Biochemist: The target is a YbaY family lipoprotein from Paracoccaceae, possibly a single domain of it. Our binder is an antibody Fv, with each chain numbered sequentially.

Target: MPRFMRTVTGAILTATLAACVYTAGGAASESLRGTATYLERIALPPNAVLEVKLVDVSRMDAPAVTISSYKAPISAVPAHWQMSYEARAIEANHSYALEARITSGSDLMFITTTHNPVFTGAPDKTDLTLQRAGN

Starting design: VH: QVQLQQSGPEDVKPGASVKISCKASGYSISSFATYWNWVKQSPGKGLEWLAHIDDNEEAKYNPSLKSRATLTVDKSSSTVYLELRSLTSEDSSVYYCARIGLSGGKWLMDYWGQGTTVTVSS VL: DIVMTQTPSSLPVSLGDQASISCRSSQSVLYPNFGNPLEWYLQKPGQSPKLLIYKASNRASGVPDRFSGSGSGTDFTLKISRVEAEDLGIYYCFQRYQEPFTFGAGTKLELK

Where is the site?

Structural biologist: It spans several strands and neighboring loops. All structures and binding effects here are computed, not measured. I label antibody residues HC or LC for heavy or light chain; unlabelled residues are the target's. HC faces Glu51, Lys53, Lys71, Arg101 and Ile111, LC faces Ile42, Pro45 and Met109, and both reach the Ser106–Asp107 turn. Each design is compared with the parent sequence, the best so far, and replaces it only if favored.

Biochemist: What happens with HC W107Y and LC N33G?

Structural biologist: The pair is predicted to bind far worse. In the parent, HC Trp107 hydrogen-bonds to the Ser106 backbone and rests against Asp107 and Leu108, while LC Asn33 meets Ile42 and Arg132. The variant yields no reliable complex, so neither mutation can be singled out.

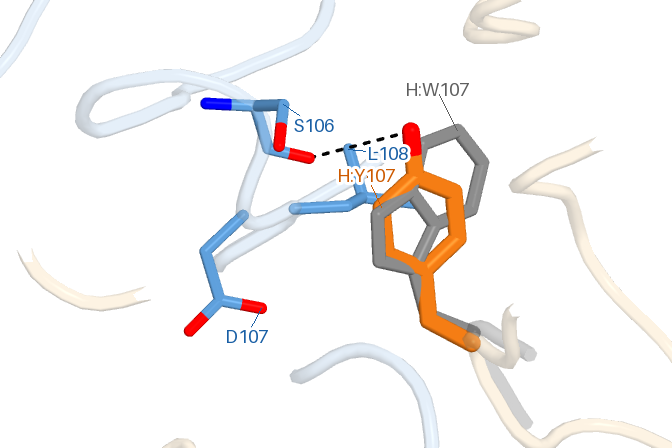
HC W107Y near Ser106, Asp107 and Leu108, with the old side chain gray, the new one orange and target residues blue. Each close-up shows one of several predicted models, with close polar atoms joined by dashes; the discussion ignores those that don't recur across predictions.

Biochemist: And LC F101L?

Structural biologist: It is predicted to improve binding and enters the parent sequence. Phenylalanine lies against Ser106, whereas leucine only grazes it, and HC Asp54 gains a salt bridge to Arg101. Perhaps the smaller side chain lets the polar turn settle more comfortably.

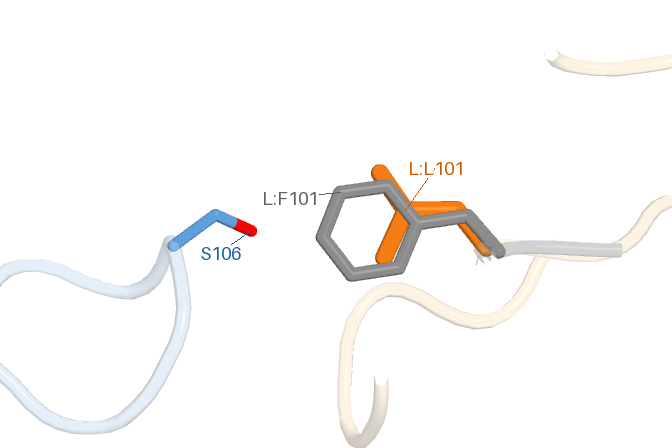
LC F101L beside Ser106.

Biochemist: How about HC F32W, HC Y35E and LC N33T?

Structural biologist: The calculation disfavors them. HC Phe32 nestles among Lys53, Glu99, Ala100, Arg101 and Ile111, but tryptophan keeps only Glu99, suggesting it is too bulky. HC Glu35 hydrogen-bonds to Ser106, and LC Thr33 preserves the asparagine's contacts. That makes the tryptophan a suspect, though it isn't isolated.

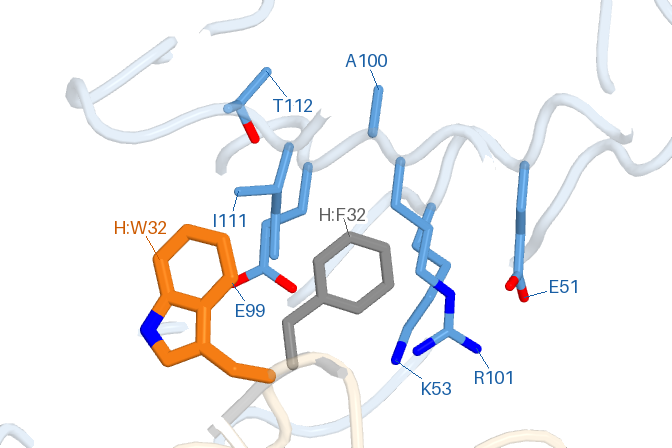
HC F32W among Lys53, Glu99, Ala100, Arg101 and Ile111.

Biochemist: What about HC D54N with HC K106Y?

Structural biologist: This design is predicted to bind much worse. It removes the charge pairing HC Asp54 with Arg101 and replaces the lysine lying against Gly134. No trustworthy placement emerges to show which loss matters.

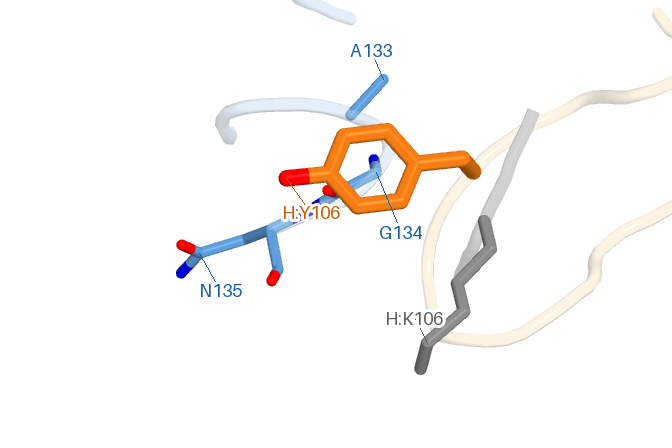
HC K106Y near Ala133, Gly134 and Asn135, with the variant laid onto the earlier design's pose.

Biochemist: What does LC Y31H do?

Structural biologist: It is predicted to impair binding. The tyrosine contacts Pro45, Ser104, Asp107 and Met109 and hydrogen-bonds to Ser104. Histidine loses that bond and Met109, and only brushes the rest. Its smaller ring probably cannot span this partly hydrophobic, partly polar patch.

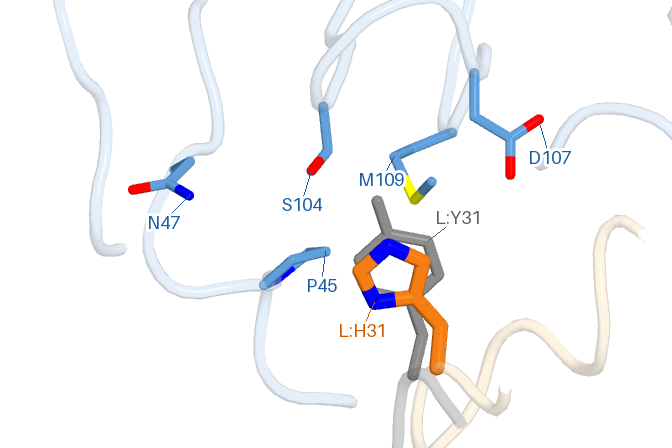
LC Y31H near Pro45, Ser104, Asp107 and Met109.

Biochemist: And HC Y35R with HC L108M?

Structural biologist: The calculation favors the pair, and both are carried forward. Where tyrosine simply leans on Ser106, arginine adds hydrogen bonds to its side chain and backbone, as suits a long, flexible donor. LC Lys55 gains a salt bridge to Asp107, although the HC Asp54 bridge and HC Trp107 hydrogen bond disappear. HC position 108 has no lasting target contact either way, so arginine is the likelier contributor, but that is an inference.

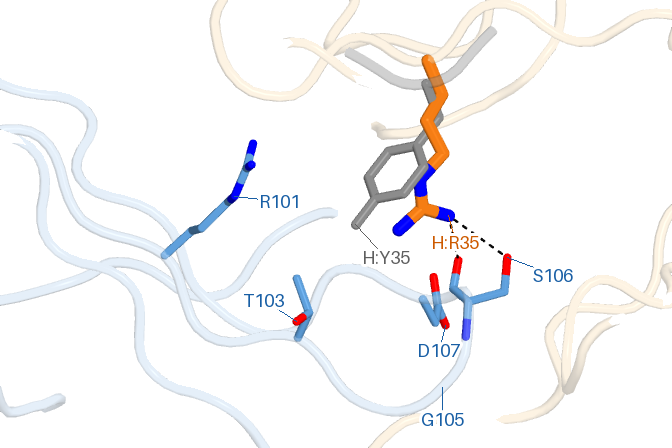
HC Y35R near Arg101, Gly105, Ser106 and Asp107.

Biochemist: How do HC D55E, LC Y31V and LC F34L fare?

Structural biologist: They are strongly disfavored by the calculation, with no dependable structure. HC Asp55 bridges Lys53 and Arg101 in the parent, and a longer acid may misplace that charge. The LC mutations remove rings covering Pro45 and Met109, plausibly leaving that hydrophobic surface underfilled.

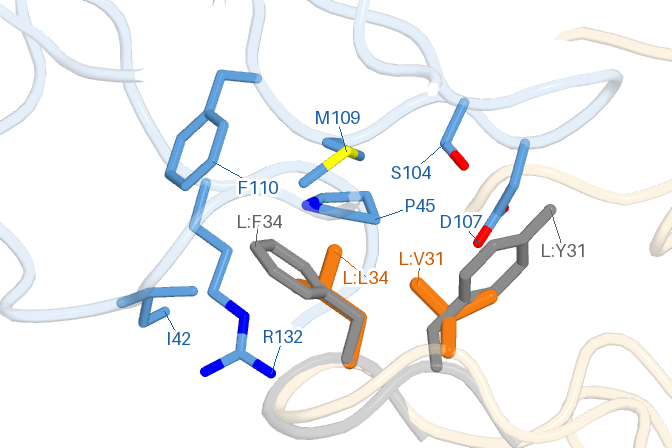
LC F34L and LC Y31V near Ile42, Pro45, Ser104, Met109 and Phe110.

Biochemist: What about HC S31A and LC N36S?

Structural biologist: Predicted binding is essentially unchanged, so the parent sequence stays. HC Ser31 only skims Pro63, and alanine loses that touch. LC position 36 has no consistent contact before or after.

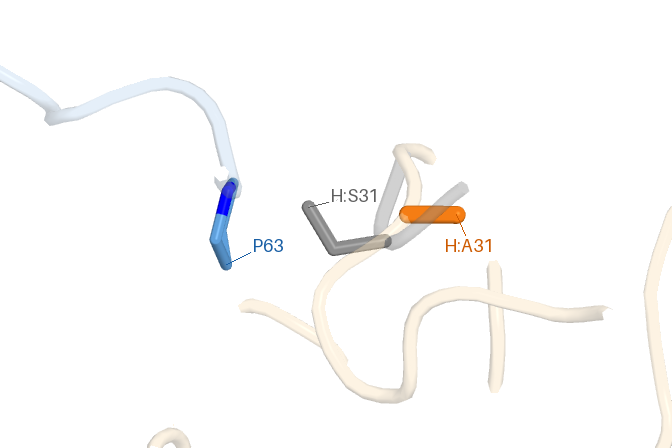
HC S31A beside Pro63.

Biochemist: And HC N56G?

Structural biologist: That is predicted to bind worse. Asparagine, whose amide both donates and accepts hydrogen bonds, engages Glu51 and Lys53; glycine engages neither. Arg101 also trades HC Asp55 for HC Asp54, and like charges approach: HC Asp54 nears Glu51, and HC Arg35 nears Arg101. The amide seems to help organize this charged cluster.

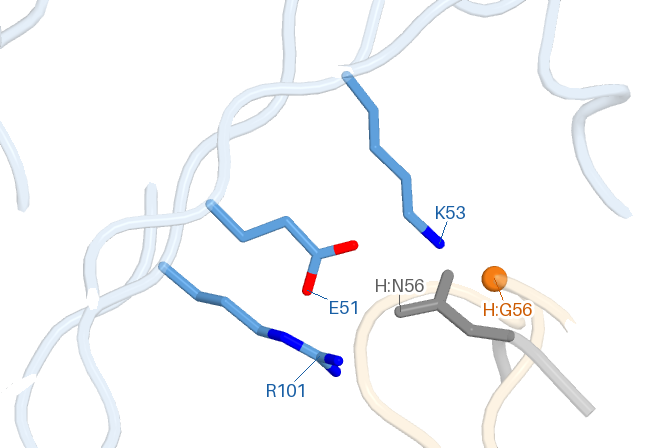
HC N56G near Glu51, Lys53 and Arg101.

Biochemist: What comes of HC N56W, LC P37R and LC L101Q?

Structural biologist: Together they are predicted to impair binding severely. Tryptophan replaces the amide serving Glu51 and Lys53 with a bulky ring, while the LC mutations alter light contacts with Asp107 and Ser106. Without a credible modelled complex, the cause stays open.

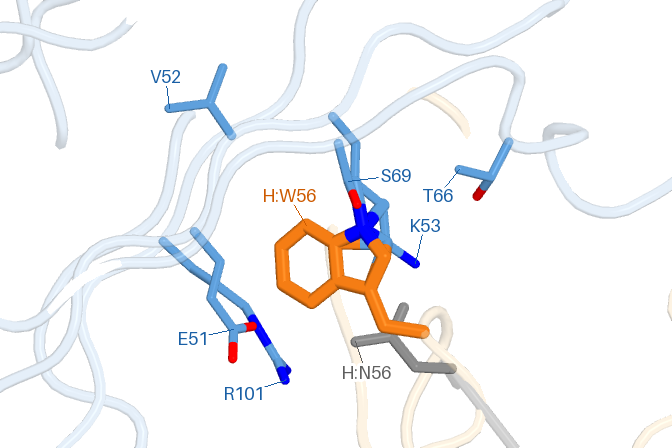
HC N56W near Glu51, Lys53 and Arg101.

Biochemist: How about HC A33W with HC W107F?

Structural biologist: This pair is disfavored by the calculation. HC Trp33 presses against Arg101 and Leu108, which alanine scarcely reaches. However, HC Phe107 gives up the tryptophan's hold on Asp107 and Leu108 and merely grazes Gly134. HC Arg35 loses its bond to the Ser106 side chain, HC Gly105 its backbone bond to Gly134, and LC Lys55 its salt bridge. The added bulk apparently doesn't repay those losses.

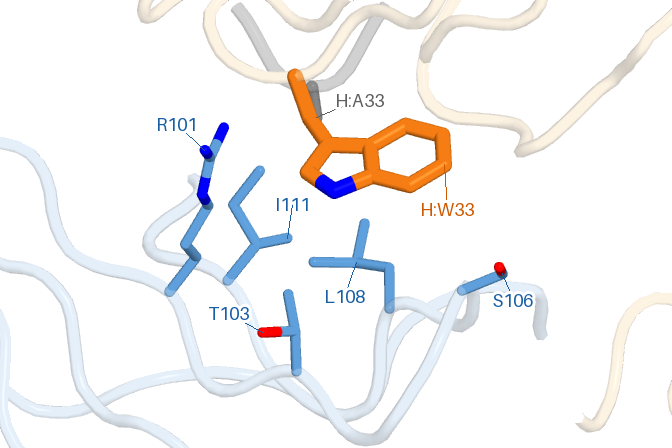
HC A33W near Arg101, Leu108 and Ile111.

Biochemist: And HC R35G with LC F34A?

Structural biologist: Predicted binding is far worse, and the antibody cannot be placed reliably. Glycine lacks the side chain that hydrogen-bonds to Ser106, and alanine is too short to replace a ring covering Ile42, Pro45, Met109 and Phe110. Either loss could be responsible.

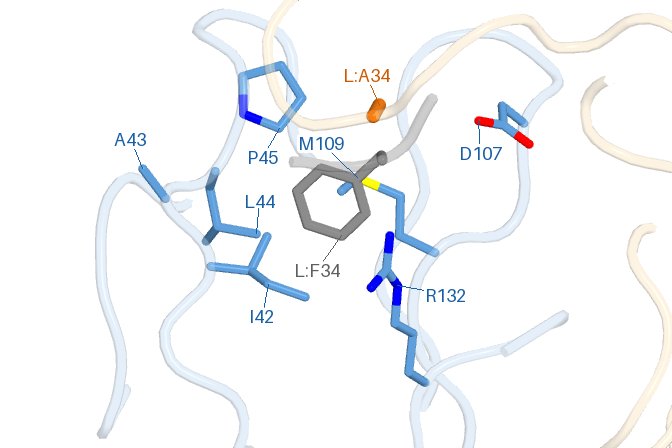
LC F34A near Ile42, Pro45 and Met109.

Biochemist: What about HC D55N, LC Y54R and LC Y97S?

Structural biologist: The calculation strongly disfavors them and offers no convincing arrangement. Asparagine cannot form HC Asp55's salt bridges to Lys53 and Arg101. The tyrosines have only faint contacts, LC Tyr54 with Asn135 and LC Tyr97 with Gly105 and Ser106, though they may support the antibody's own loops.

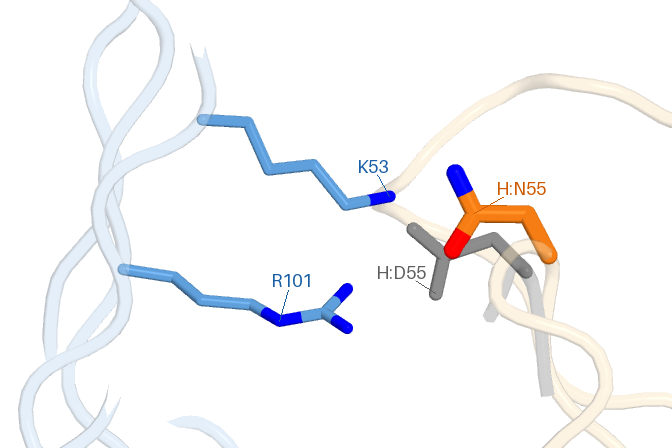
HC D55N near Lys53 and Arg101, with the variant laid onto the earlier design's pose.

Biochemist: How do HC S31A, HC A59P and LC A60F fare?

Structural biologist: They are predicted to bind better, and all join the parent sequence. None of the new residues holds a steady target contact, and only the old serine brushed Pro63, so the contacts don't explain the gain.

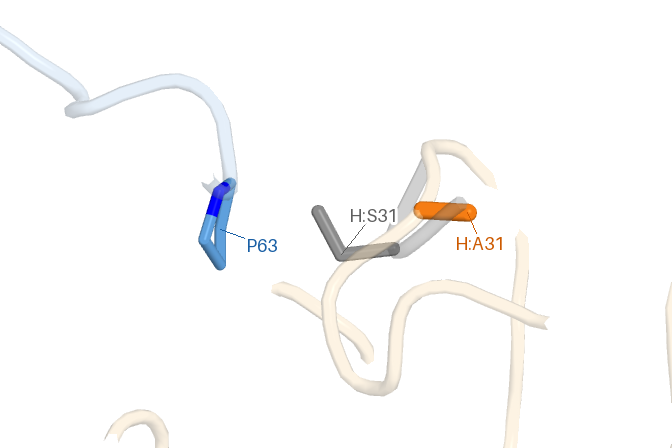
HC S31A next to Pro63.

Biochemist: And HC K106Y, LC Y31F and LC P37S?

Structural biologist: This combination is predicted to impair binding. HC Tyr106 keeps Gly134 and adds Ala133 and Asp107, and both it and LC Ser37 hydrogen-bond to Asp107, which the proline simply rested against. But LC Phe31, lacking the hydroxyl, loses the Ser104 backbone bond, along with Pro45 and Asp107. The pose shifts, costing HC Arg35 its Ser106 backbone bond and LC Lys55 its salt bridge. The new bonds seem not to compensate.

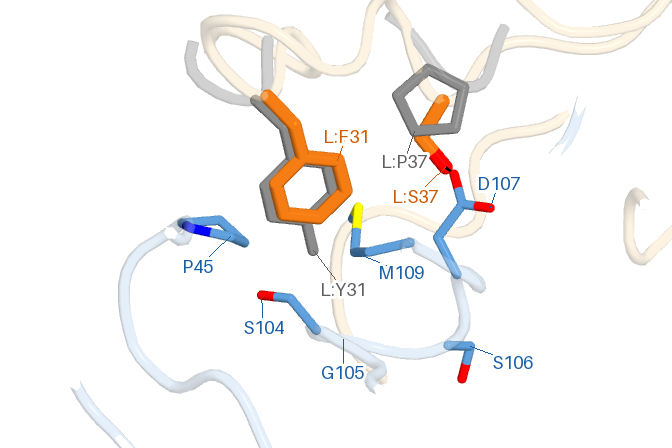
LC Y31F and LC P37S near Pro45, Ser104, Asp107 and Met109.

Biochemist: Which design comes out best overall?

Structural biologist: The one carrying HC S31A, Y35R, A59P and L108M with LC A60F and F101L. It is predicted to bind far better than the start, with a confidently modelled interface.

Final design: VH: QVQLQQSGPEDVKPGASVKISCKASGYSISAFATRWNWVKQSPGKGLEWLAHIDDNEEPKYNPSLKSRATLTVDKSSSTVYLELRSLTSEDSSVYYCARIGLSGGKWMMDYWGQGTTVTVSS VL: DIVMTQTPSSLPVSLGDQASISCRSSQSVLYPNFGNPLEWYLQKPGQSPKLLIYKASNRFSGVPDRFSGSGSGTDFTLKISRVEAEDLGIYYCFQRYQEPLTFGAGTKLELK

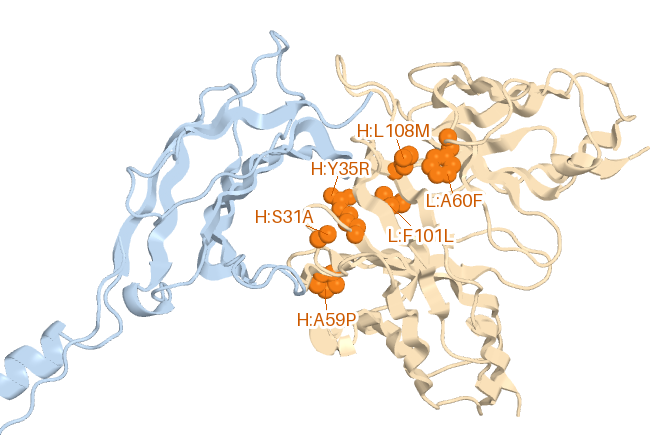
The whole final complex, target pale blue and binder pale orange, with side chains that differ from the start as orange spheres.

Biochemist: So what does this target want?

Structural biologist: The predictions favor acids opposite its basic residues: HC Asp54 and Asp55 at Arg101, HC Asp55 also at Lys53, and HC Glu58 at Lys71, with the HC Asn56 amide linking Glu51 and Lys53. At the Ser106–Asp107 turn they favor hydrogen-bond donors and positive charge, from HC Arg35, LC Lys55 and LC Arg96, with leucine rather than phenylalanine at LC position 101. Aromatics cover the flanks: HC Phe32 by Ile111, HC Trp107 over Leu108, and LC Tyr31 and Phe34 over Pro45 and Met109.

They argue against shrinking those rings, enlarging HC Phe32, altering the aspartates or removing the amide. Only LC Y31H and HC N56G isolate such losses; the other warnings come from combined mutations and are less certain.